Scientist: How does a small helical protein hold a surface where nonpolar side chains sit among charges, hydroxyls and exposed backbone? That is the problem posed by this site on the UPF0102 protein COA86_12925, from Gammaproteobacteria.

The target sequence is MSLLDKRTNKKLVGDNVEDKAVAYLSSIGLKIVAQNYLCKMGEIDIIAREKDTLVFIEVRYRKDDRFGGSAISVNQSKQKRVVKAAAHYLQSHRLTNKIACRFDVMAIEGKIAFEHALASSQLNWIKGAFNASP

The starting binder, an 82-residue miniprotein and our first baseline, is MDKEFVKEIVRRFQALFEAAEANGGKADREEIERLYDDLVDYAQDNPSEELIPFVYFLRYMSRGAIKEARKVLDYLKERYLN

Backbone model:
Amino acid sequence: MSLLDKRTNKKLVGDNVEDKAVAYLSSIGLKIVAQNYLCKMGEIDIIAREKDTLVFIEVRYRKDDRFGGSAISVNQSKQKRVVKAAAHYLQSHRLTNKIACRFDVMAIEGKIAFEHALASSQLNWIKGAFNASP
Amino acid sequence: MDKEFVKEIVRRFQALFEAAEANGGKADREEIERLYDDLVDYAQDNPSEELIPFVYFLRYMSRGAIKEARKVLDYLKERYLN
């Protein structure tokens, strides 16, 4: 097997934690609107729709759970960037003040099996983890 | 899960896959989106981790990962179509 095959195979397989989070969210009825939304003000890992609410989701991952799940918070600097990116998304799609919004954190820990879905025990989904600051 | 809904989705998956094989591995993007929308609409009222392989199949098809998609399709057919 050539070195080219090794690189090609890595690109053909969706193995990152974010892709697994998307599959989980879809399986419980959230429609993924965007993934890895990037603008000048910041980035958002996942934008999803839960019924009439637009949810901006930050995915946090710890491969090793030896320290427990205590490091799932998003620092204030990151929160501000996510809020600014969300505002940019809303403005660009003419949704400002027209849709309910929420900021969530999906904290994921433990080993990620390449061909397996996330186990629900690996997931701590914190709805409304932070708010937009005026 | 609703047996008839799931069987219909898997049959549509099979048709999508066969068409992609006949088309150089290129899947019908509009059908992928329709299947995804139908799946998520169903999941809103019927949330289940059993739907995760269905989402993986569509994502593999959208990325042209035909070998991986076939593995998932075979699993789904055995489980839901017999």
């Amino acid at each position: 097997m050539s070195l080219l095959d090794k690189r090609t195979n890595k690109k053909l397989v969706g193995d990152n934690v974010e892709d697994k989070a998307v599959a989980y969210l879809s399986s419980i009825g959230l429609k993924i609107v965007a993934q890895n939304y990037l603008c000048k003000m910041g980035e958002i890992d996942i934008i999803a729709r839960e019924k009439d609410t637009l949810v901006f989701i930050e995915v946090r991952y710890r491969k090793d759970d030896r320290f427990g799940g205590s490091a799932i918070s998003v620092n204030q600097s990151k929160q501000k960037r996510v809020v600014k990116a969300a505002a940019h998304y809303l403005q660009s799609h003419r949704l400002t003040n027209k849709i309910a919004c929420r900021f969530d954190v999906m904290a994921i820990e433990g080993k990620i099996a390449f061909e397996h879905a996330l186990a629900s025990s690996q997931l701590n989904w914190i709805k409304g983890a932070f708010n937009a600051s005026p | 899960m609703d047996k008839e809904f799931v069987k219909e989705i898997v049959r549509r998956f099979q048709a999508l896959f066969e068409a992609a094989e006949a088309n150089g591995g290129k899947a019908d993007r509009e059908e992928i989106e329709r299947l995804y929308d139908d799946l998520v609409d169903y999941a809103q009222d019927n949330p289940s981790e059993e739907l995760i392989p269905f989402v993986y199949f569509l994502r593999y098809m959208s990325r042209g990962a035909i070998k991986e998609a076939r593995k998932v399709l075979d699993y789904l057919k055995e489980r839901y179509l017999n």

Colleague: The binder lays its second and third helices against the target helix that includes D19 through I28, and the loop and strand beyond. Every structure and outcome here is computed, and nothing is measured.

Scientist: Binder E49, in helix 3, hydrogen-bonds to target S120. Is E49N a stronger or weaker binder than the baseline?

Colleague: Predicted to be far weaker. No reliable binding arrangement emerges. The acid's charge or reach may matter, but there are no new contacts to judge by.

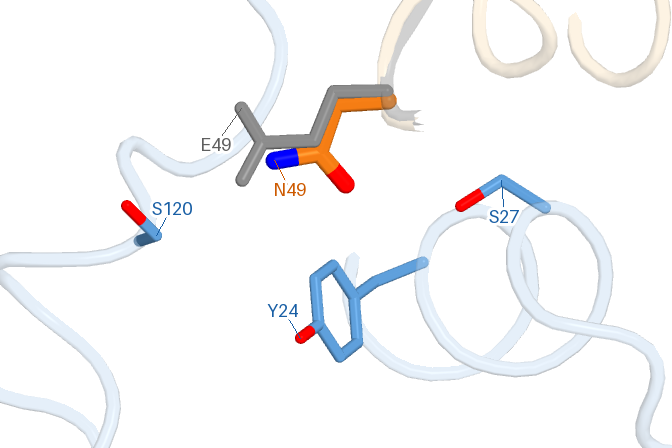
E49N overlaid on the earlier pose near target Y24, S27 and S120, with the old side chain gray, the new one orange and target residues blue. Throughout, dashed lines are the polar contacts of just the one model drawn; the text follows the consensus of the predictions, so the two can differ.

Scientist: Binder V40, in helix 2, rests against target S26, G29 and K31. What's V40Q likely to do to binding?

Colleague: Likely diminish it greatly. The placement becomes uncertain. A longer, polar side chain probably fits poorly where valine sits so close to the target.

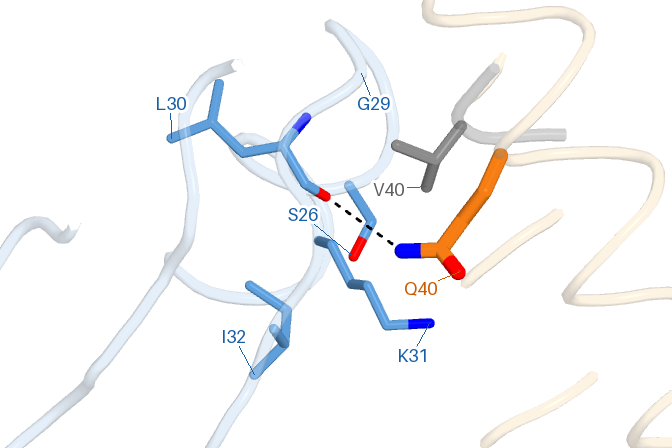
V40Q beside target S26, G29 and K31.

Scientist: Next is Y36W+I52V+E68D. Binder Y36 hydrogen-bonds to target S26 and the I32 backbone, I52 packs against target A23, Y24 and A117, and E68 grazes target L12. Is binding better, or not?

Colleague: Not. It's predicted to be much worse, with no dependable docking. Tryptophan lacks tyrosine's hydroxyl, a plausible cause, though three replacements came together.

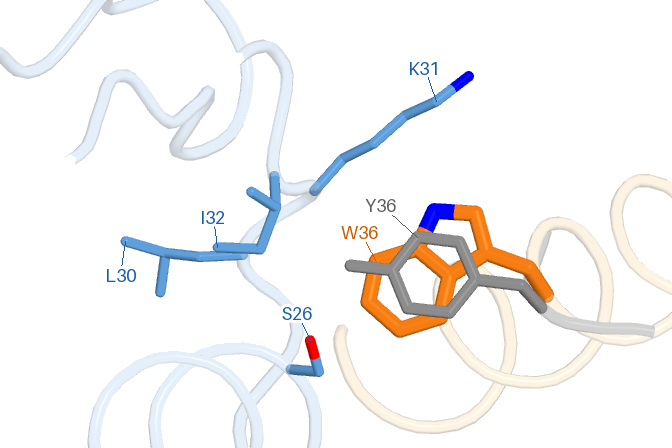
Y36W overlaid on the earlier pose near target S26, K31 and I32.

Scientist: Binder R63, in helix 3, forms a salt bridge with target D19. Is R63W stronger or weaker?

Colleague: Stronger in the prediction, so it becomes the baseline. Yet tryptophan only brushes target R7, G14 and D19, and binder E49 loses its bond to target S120. The contacts don't explain the gain, but they suggest that bond is dispensable.

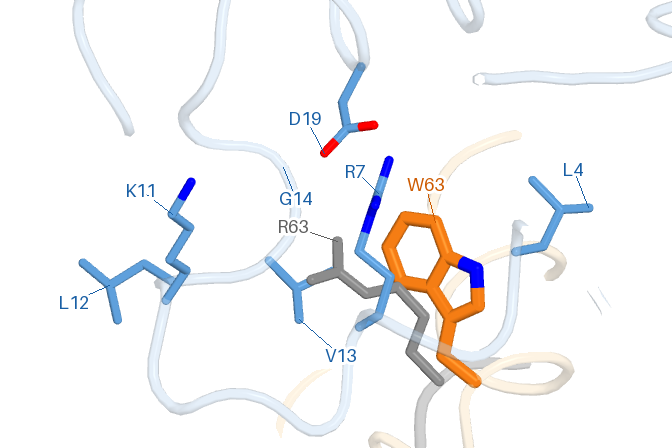
R63W near target R7, G14 and D19.

Scientist: W63R+K71E+V72A undoes that light tryptophan contact and changes two helix 4 residues with no consistent target partners. What's it likely to do?

Colleague: Likely enhance binding, and all three carry forward. R63 just skims target L12 and V13, E71 and A72 make no lasting contact, and binder V40 regains its packing against target S26. Only K71E+V72A now differs from the start, so the benefit may be indirect, through charge or helix stability.

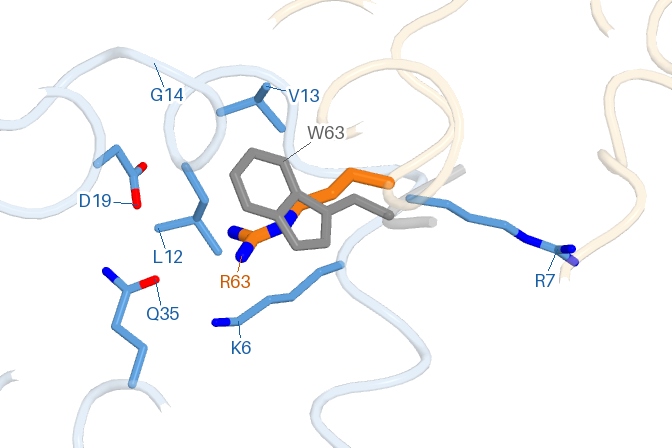
W63R near target L12, V13 and D19.

Scientist: Y36G+G64D removes the tyrosine bonded to target S26 and I32, and replaces a loop glycine with no regular partner. Better, or not?

Colleague: Not. Predicted binding is worse. G36 loses its hold, D64 meets target F114, and the binder shifts. Binder D41 and Y60 engage target K31 and D19, while the salt bridges from binder D37 and R59 disappear. These swaps probably fail to make up for the missing tyrosine.

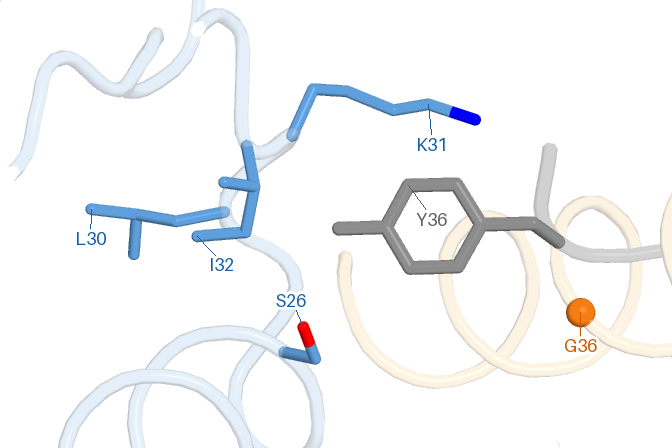
Y36G beside target S26, K31 and I32.

Scientist: In P47D+K67Q, the binder's loop proline lies against target I28, while K67 has no steady partner. Stronger or weaker?

Colleague: Far weaker, as modelled, without a credible complex. Aspartate would put a charge against a nonpolar side chain and loosen the loop, although K67Q may contribute.

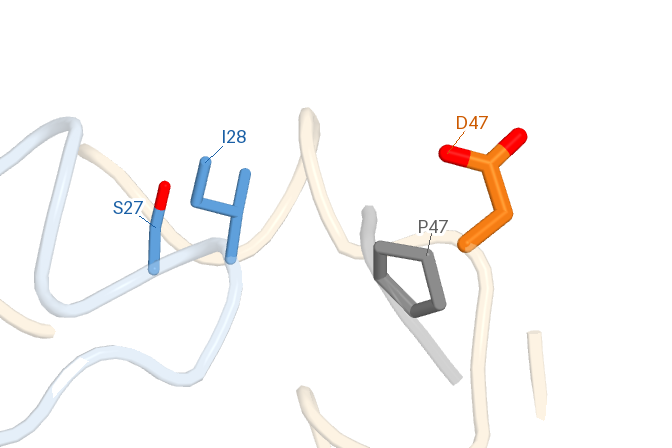
P47D beside target S27 and I28.

Scientist: What about A43G+E49R? Binder A43, in helix 2, nestles against target S27 and I28, and E49 now only grazes target Y24, S27, L118 and S120. What's the likely effect?

Colleague: Likely much poorer binding, with no settled placement. Glycine removes a packing methyl and tends to destabilize helices, while arginine reverses a charge. Either could be responsible.

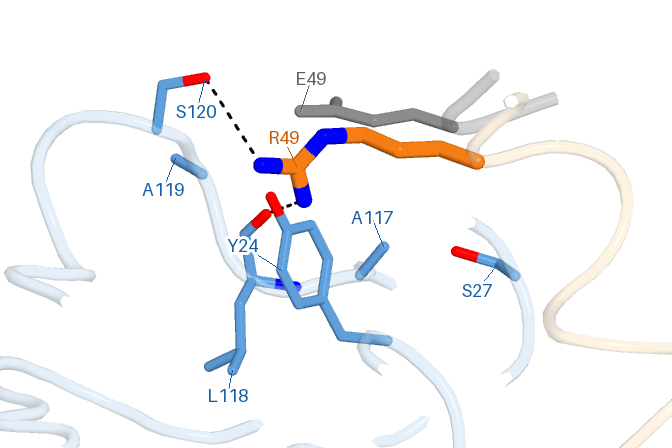
E49R near target Y24, S27, L118 and S120.

Scientist: Then V55F+S62A+A72V. Binder V55, in helix 3, touches target A23 and S26, and the other two have no lasting contacts. Is binding better?

Colleague: Not better; about unchanged in the prediction, so the baseline stays. The binder moves, F55 meets target S26 and S27, and V72 reaches target L12. Binder R59 adds packing on target D19, but binder V40, A43 and I52 each lose some. Gains and losses may cancel.

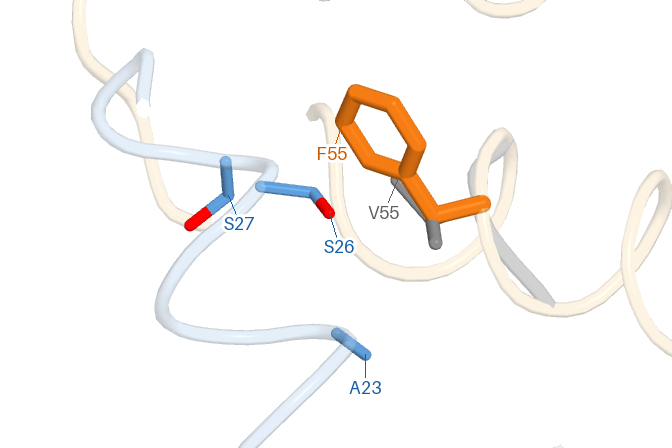
V55F near target A23, S26 and S27, with the old binder overlaid on the new pose.

Scientist: G64M alone changes that unengaged loop glycine. Stronger or weaker?

Colleague: Neither, it's predicted about on par, and isn't kept. The pose shifts, but methionine finds no steady partner, so its nonpolar surface presumably goes unused.

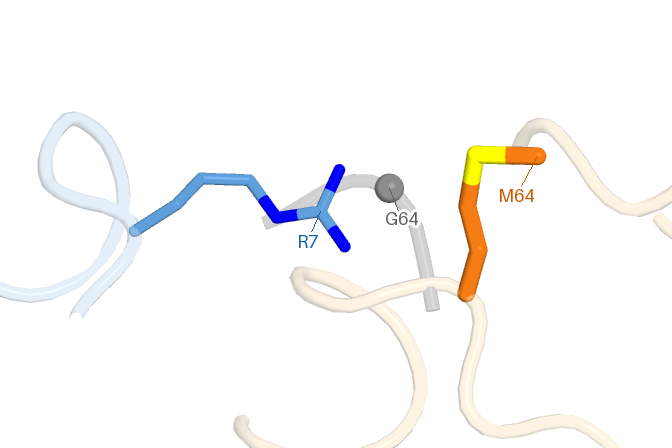
G64M near target R7.

Scientist: Binder E68, in helix 4, has no consistent contact in this baseline. What's E68S likely to do?

Colleague: Likely nothing to binding, and the baseline stands. The binder repositions, but serine stays unengaged too, suggesting this position contributes little.

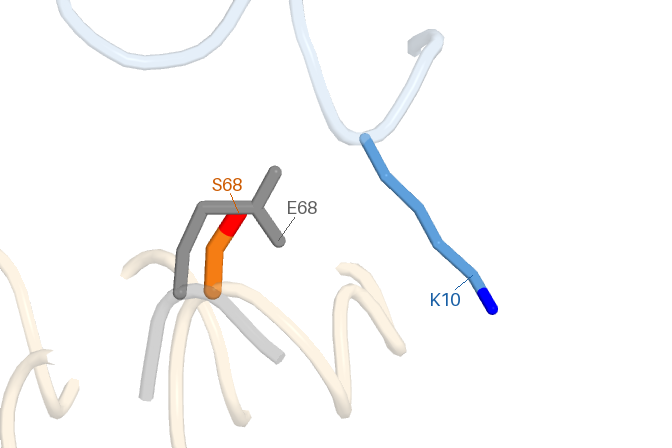
E68S near target K10.

Scientist: Y56F+R59L changes helix 3. Binder Y56 leans on target A23. R59 forms a salt bridge with target D19, packs against V22 and hydrogen-bonds to Q35. Better, or not?

Colleague: Better, yes, by prediction, and this is the new baseline. The pose adjusts, with F56 covering target D19, K20 and A23, and L59 fitting against target L3, D19 and V22. Binder R63 now bonds to target Q35 and pairs with D19. Charged side chains have nonpolar stems, so the pair probably improves packing there while R63 handles the polar partners. Neither replacement can take sole credit.

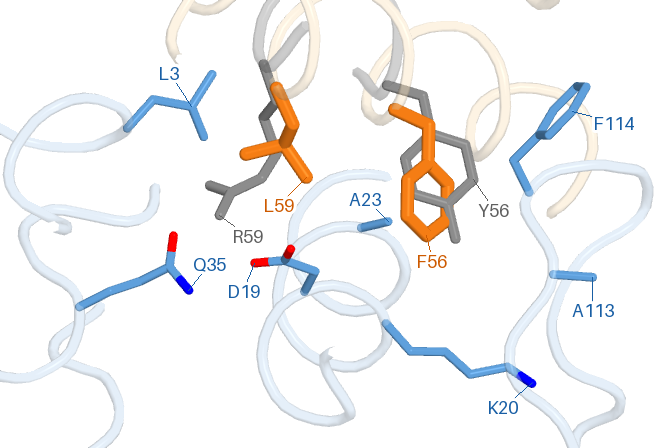
Y56F+R59L among target L3, D19, K20, A23 and Q35.

Scientist: A43Q+R63H alters the alanine against target S27 and I28, and the arginine that now contacts target T8, D19 and Q35. Stronger or weaker?

Colleague: Predicted far weaker, with no trustworthy docking. Glutamine may crowd alanine's spot, and histidine is shorter than arginine and mostly neutral. Since tryptophan was tolerated at 63 in an earlier baseline, I wouldn't blame histidine alone.

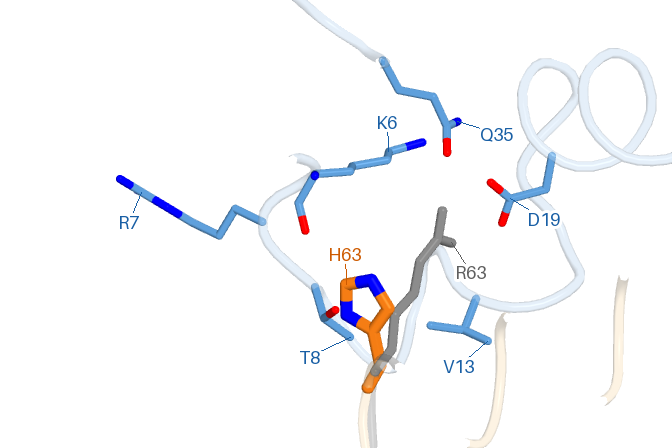
R63H overlaid on the earlier pose near target T8, D19 and Q35.

Scientist: Consider R29K+A43G+L59H. Binder R29, in helix 2, brushes target L4, A43 sits against target S27 and I28, and L59 against target L3, D19 and V22. What's likely?

Colleague: Likely a steep drop in binding, and the arrangement is again uncertain. Glycine removes packing and histidine brings polarity to a largely nonpolar contact. Every design changing A43 has fared badly, though always with other replacements present.

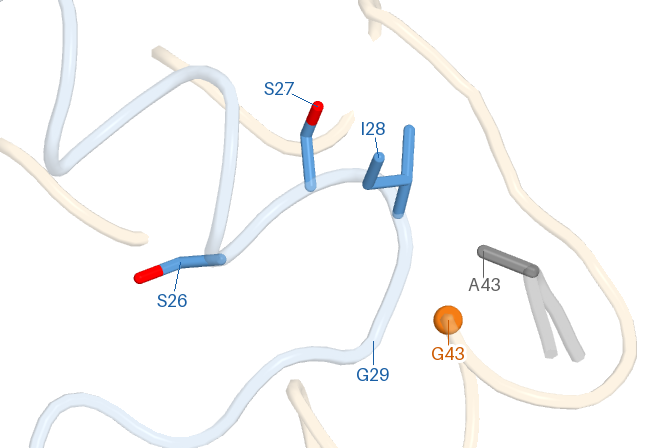
A43G beside target S26, S27, I28 and G29.

Scientist: R29E+F56Y changes that arginine near target L4 and restores the hydroxyl on the ring covering target D19, K20 and A23. Better, or not?

Colleague: Not better; predicted binding is about the same, so neither is kept. E29 has no steady contact. Y56 packs against target K20 and A23 and hydrogen-bonds to K20, perhaps offsetting its lost D19 contact. Either ring seems acceptable, which hints that R59L mattered more in the earlier pair.

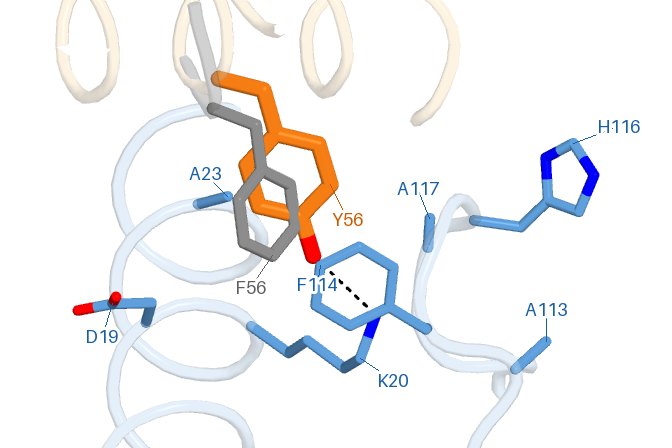
F56Y near target D19, K20 and A23.

Scientist: In Q44K+I52V+E68D, binder Q44 touches target G29 and bonds to its backbone, I52 meets target A23, Y24 and A117, and E68 is unengaged. Stronger or weaker?

Colleague: Neither, roughly on par as computed, so the baseline holds. K44 still touches target G29 without the hydrogen bond, V52 keeps target A23 and A117, and D68 stays free. Tolerance of I52V+E68D here points toward Y36W as the earlier trouble, although the baseline differs.

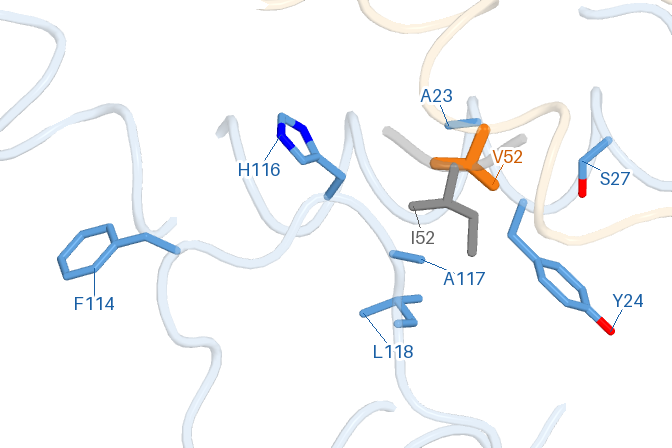
I52V near target A23, Y24 and A117.

Scientist: L59Y+Y75H replaces the leucine against target L3, D19 and V22, plus a helix 4 tyrosine with no regular partner. What's it likely to do?

Colleague: Likely diminish binding. Y59 contacts target L3, V13 and D19 but misses V22, and H75 stays unengaged. Binder I52 gains target S27, but R63 loses its bonds to target D19 and Q35. The ring may displace that arginine, though Y75H could also matter.

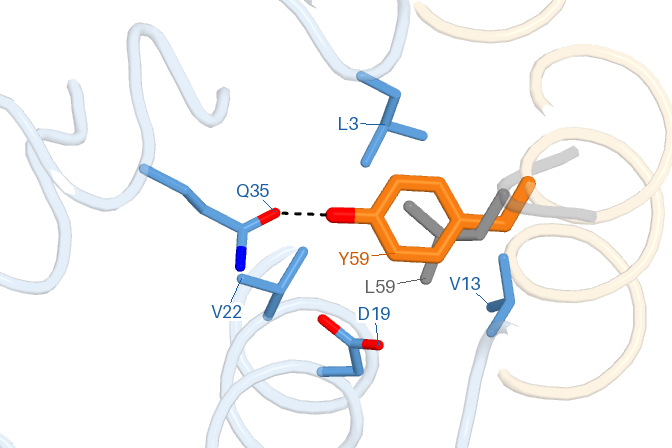
L59Y among target L3, V13, D19, V22 and Q35.

Scientist: Which design is best overall?

Colleague: The one carrying Y56F+R59L+K71E+V72A. It is predicted to bind far better than the start, with a confidently modelled interface.

Its sequence is MDKEFVKEIVRRFQALFEAAEANGGKADREEIERLYDDLVDYAQDNPSEELIPFVFFLLYMSRGAIKEAREALDYLKERYLN

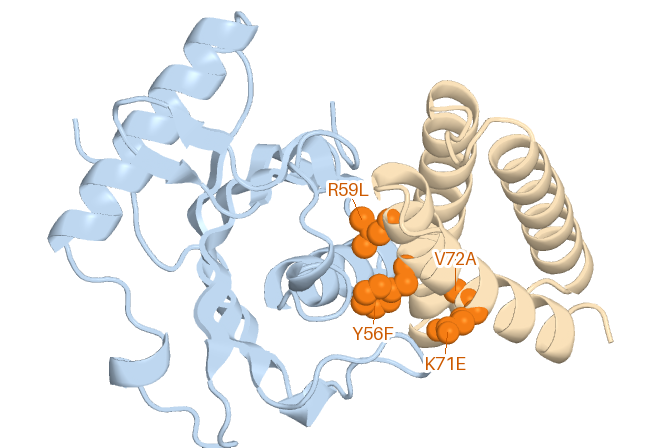
The final complex, with the target pale blue, the binder pale orange and side chains that differ from the start as orange spheres.

Scientist: So what does this target want from a binder?

Colleague: The predictions favor close packing along its helix, with polar anchors at the edges. On binder helix 2, they favor tyrosine at 36, bonding to target S26 and the I32 backbone, with D37 pairing with target K31. Compact V40 and A43, followed by loop P47, fit the target's S26 to G29 stretch, and the binder's S48 backbone bonds to that of target S27.

On helix 3, they favor nonpolar L51, I52 and V55 around target A23 through S27, phenylalanine or tyrosine at 56, and leucine at 59 against target L3 and V22. That arrangement leaves binder R63 to engage target D19 and Q35. Glutamate at 49 is worth keeping, and E71 and A72 accompany a predicted gain, though contacts explain neither finding. Binder positions 44, 64 and 68 look more forgiving.

The predictions argue against glutamine at 40 and asparagine at 49. Less certainly, because those replacements came in groups, they advise against losing the tyrosine at 36, changing the alanine at 43, putting a charge at 47, or placing a polar ring at 59.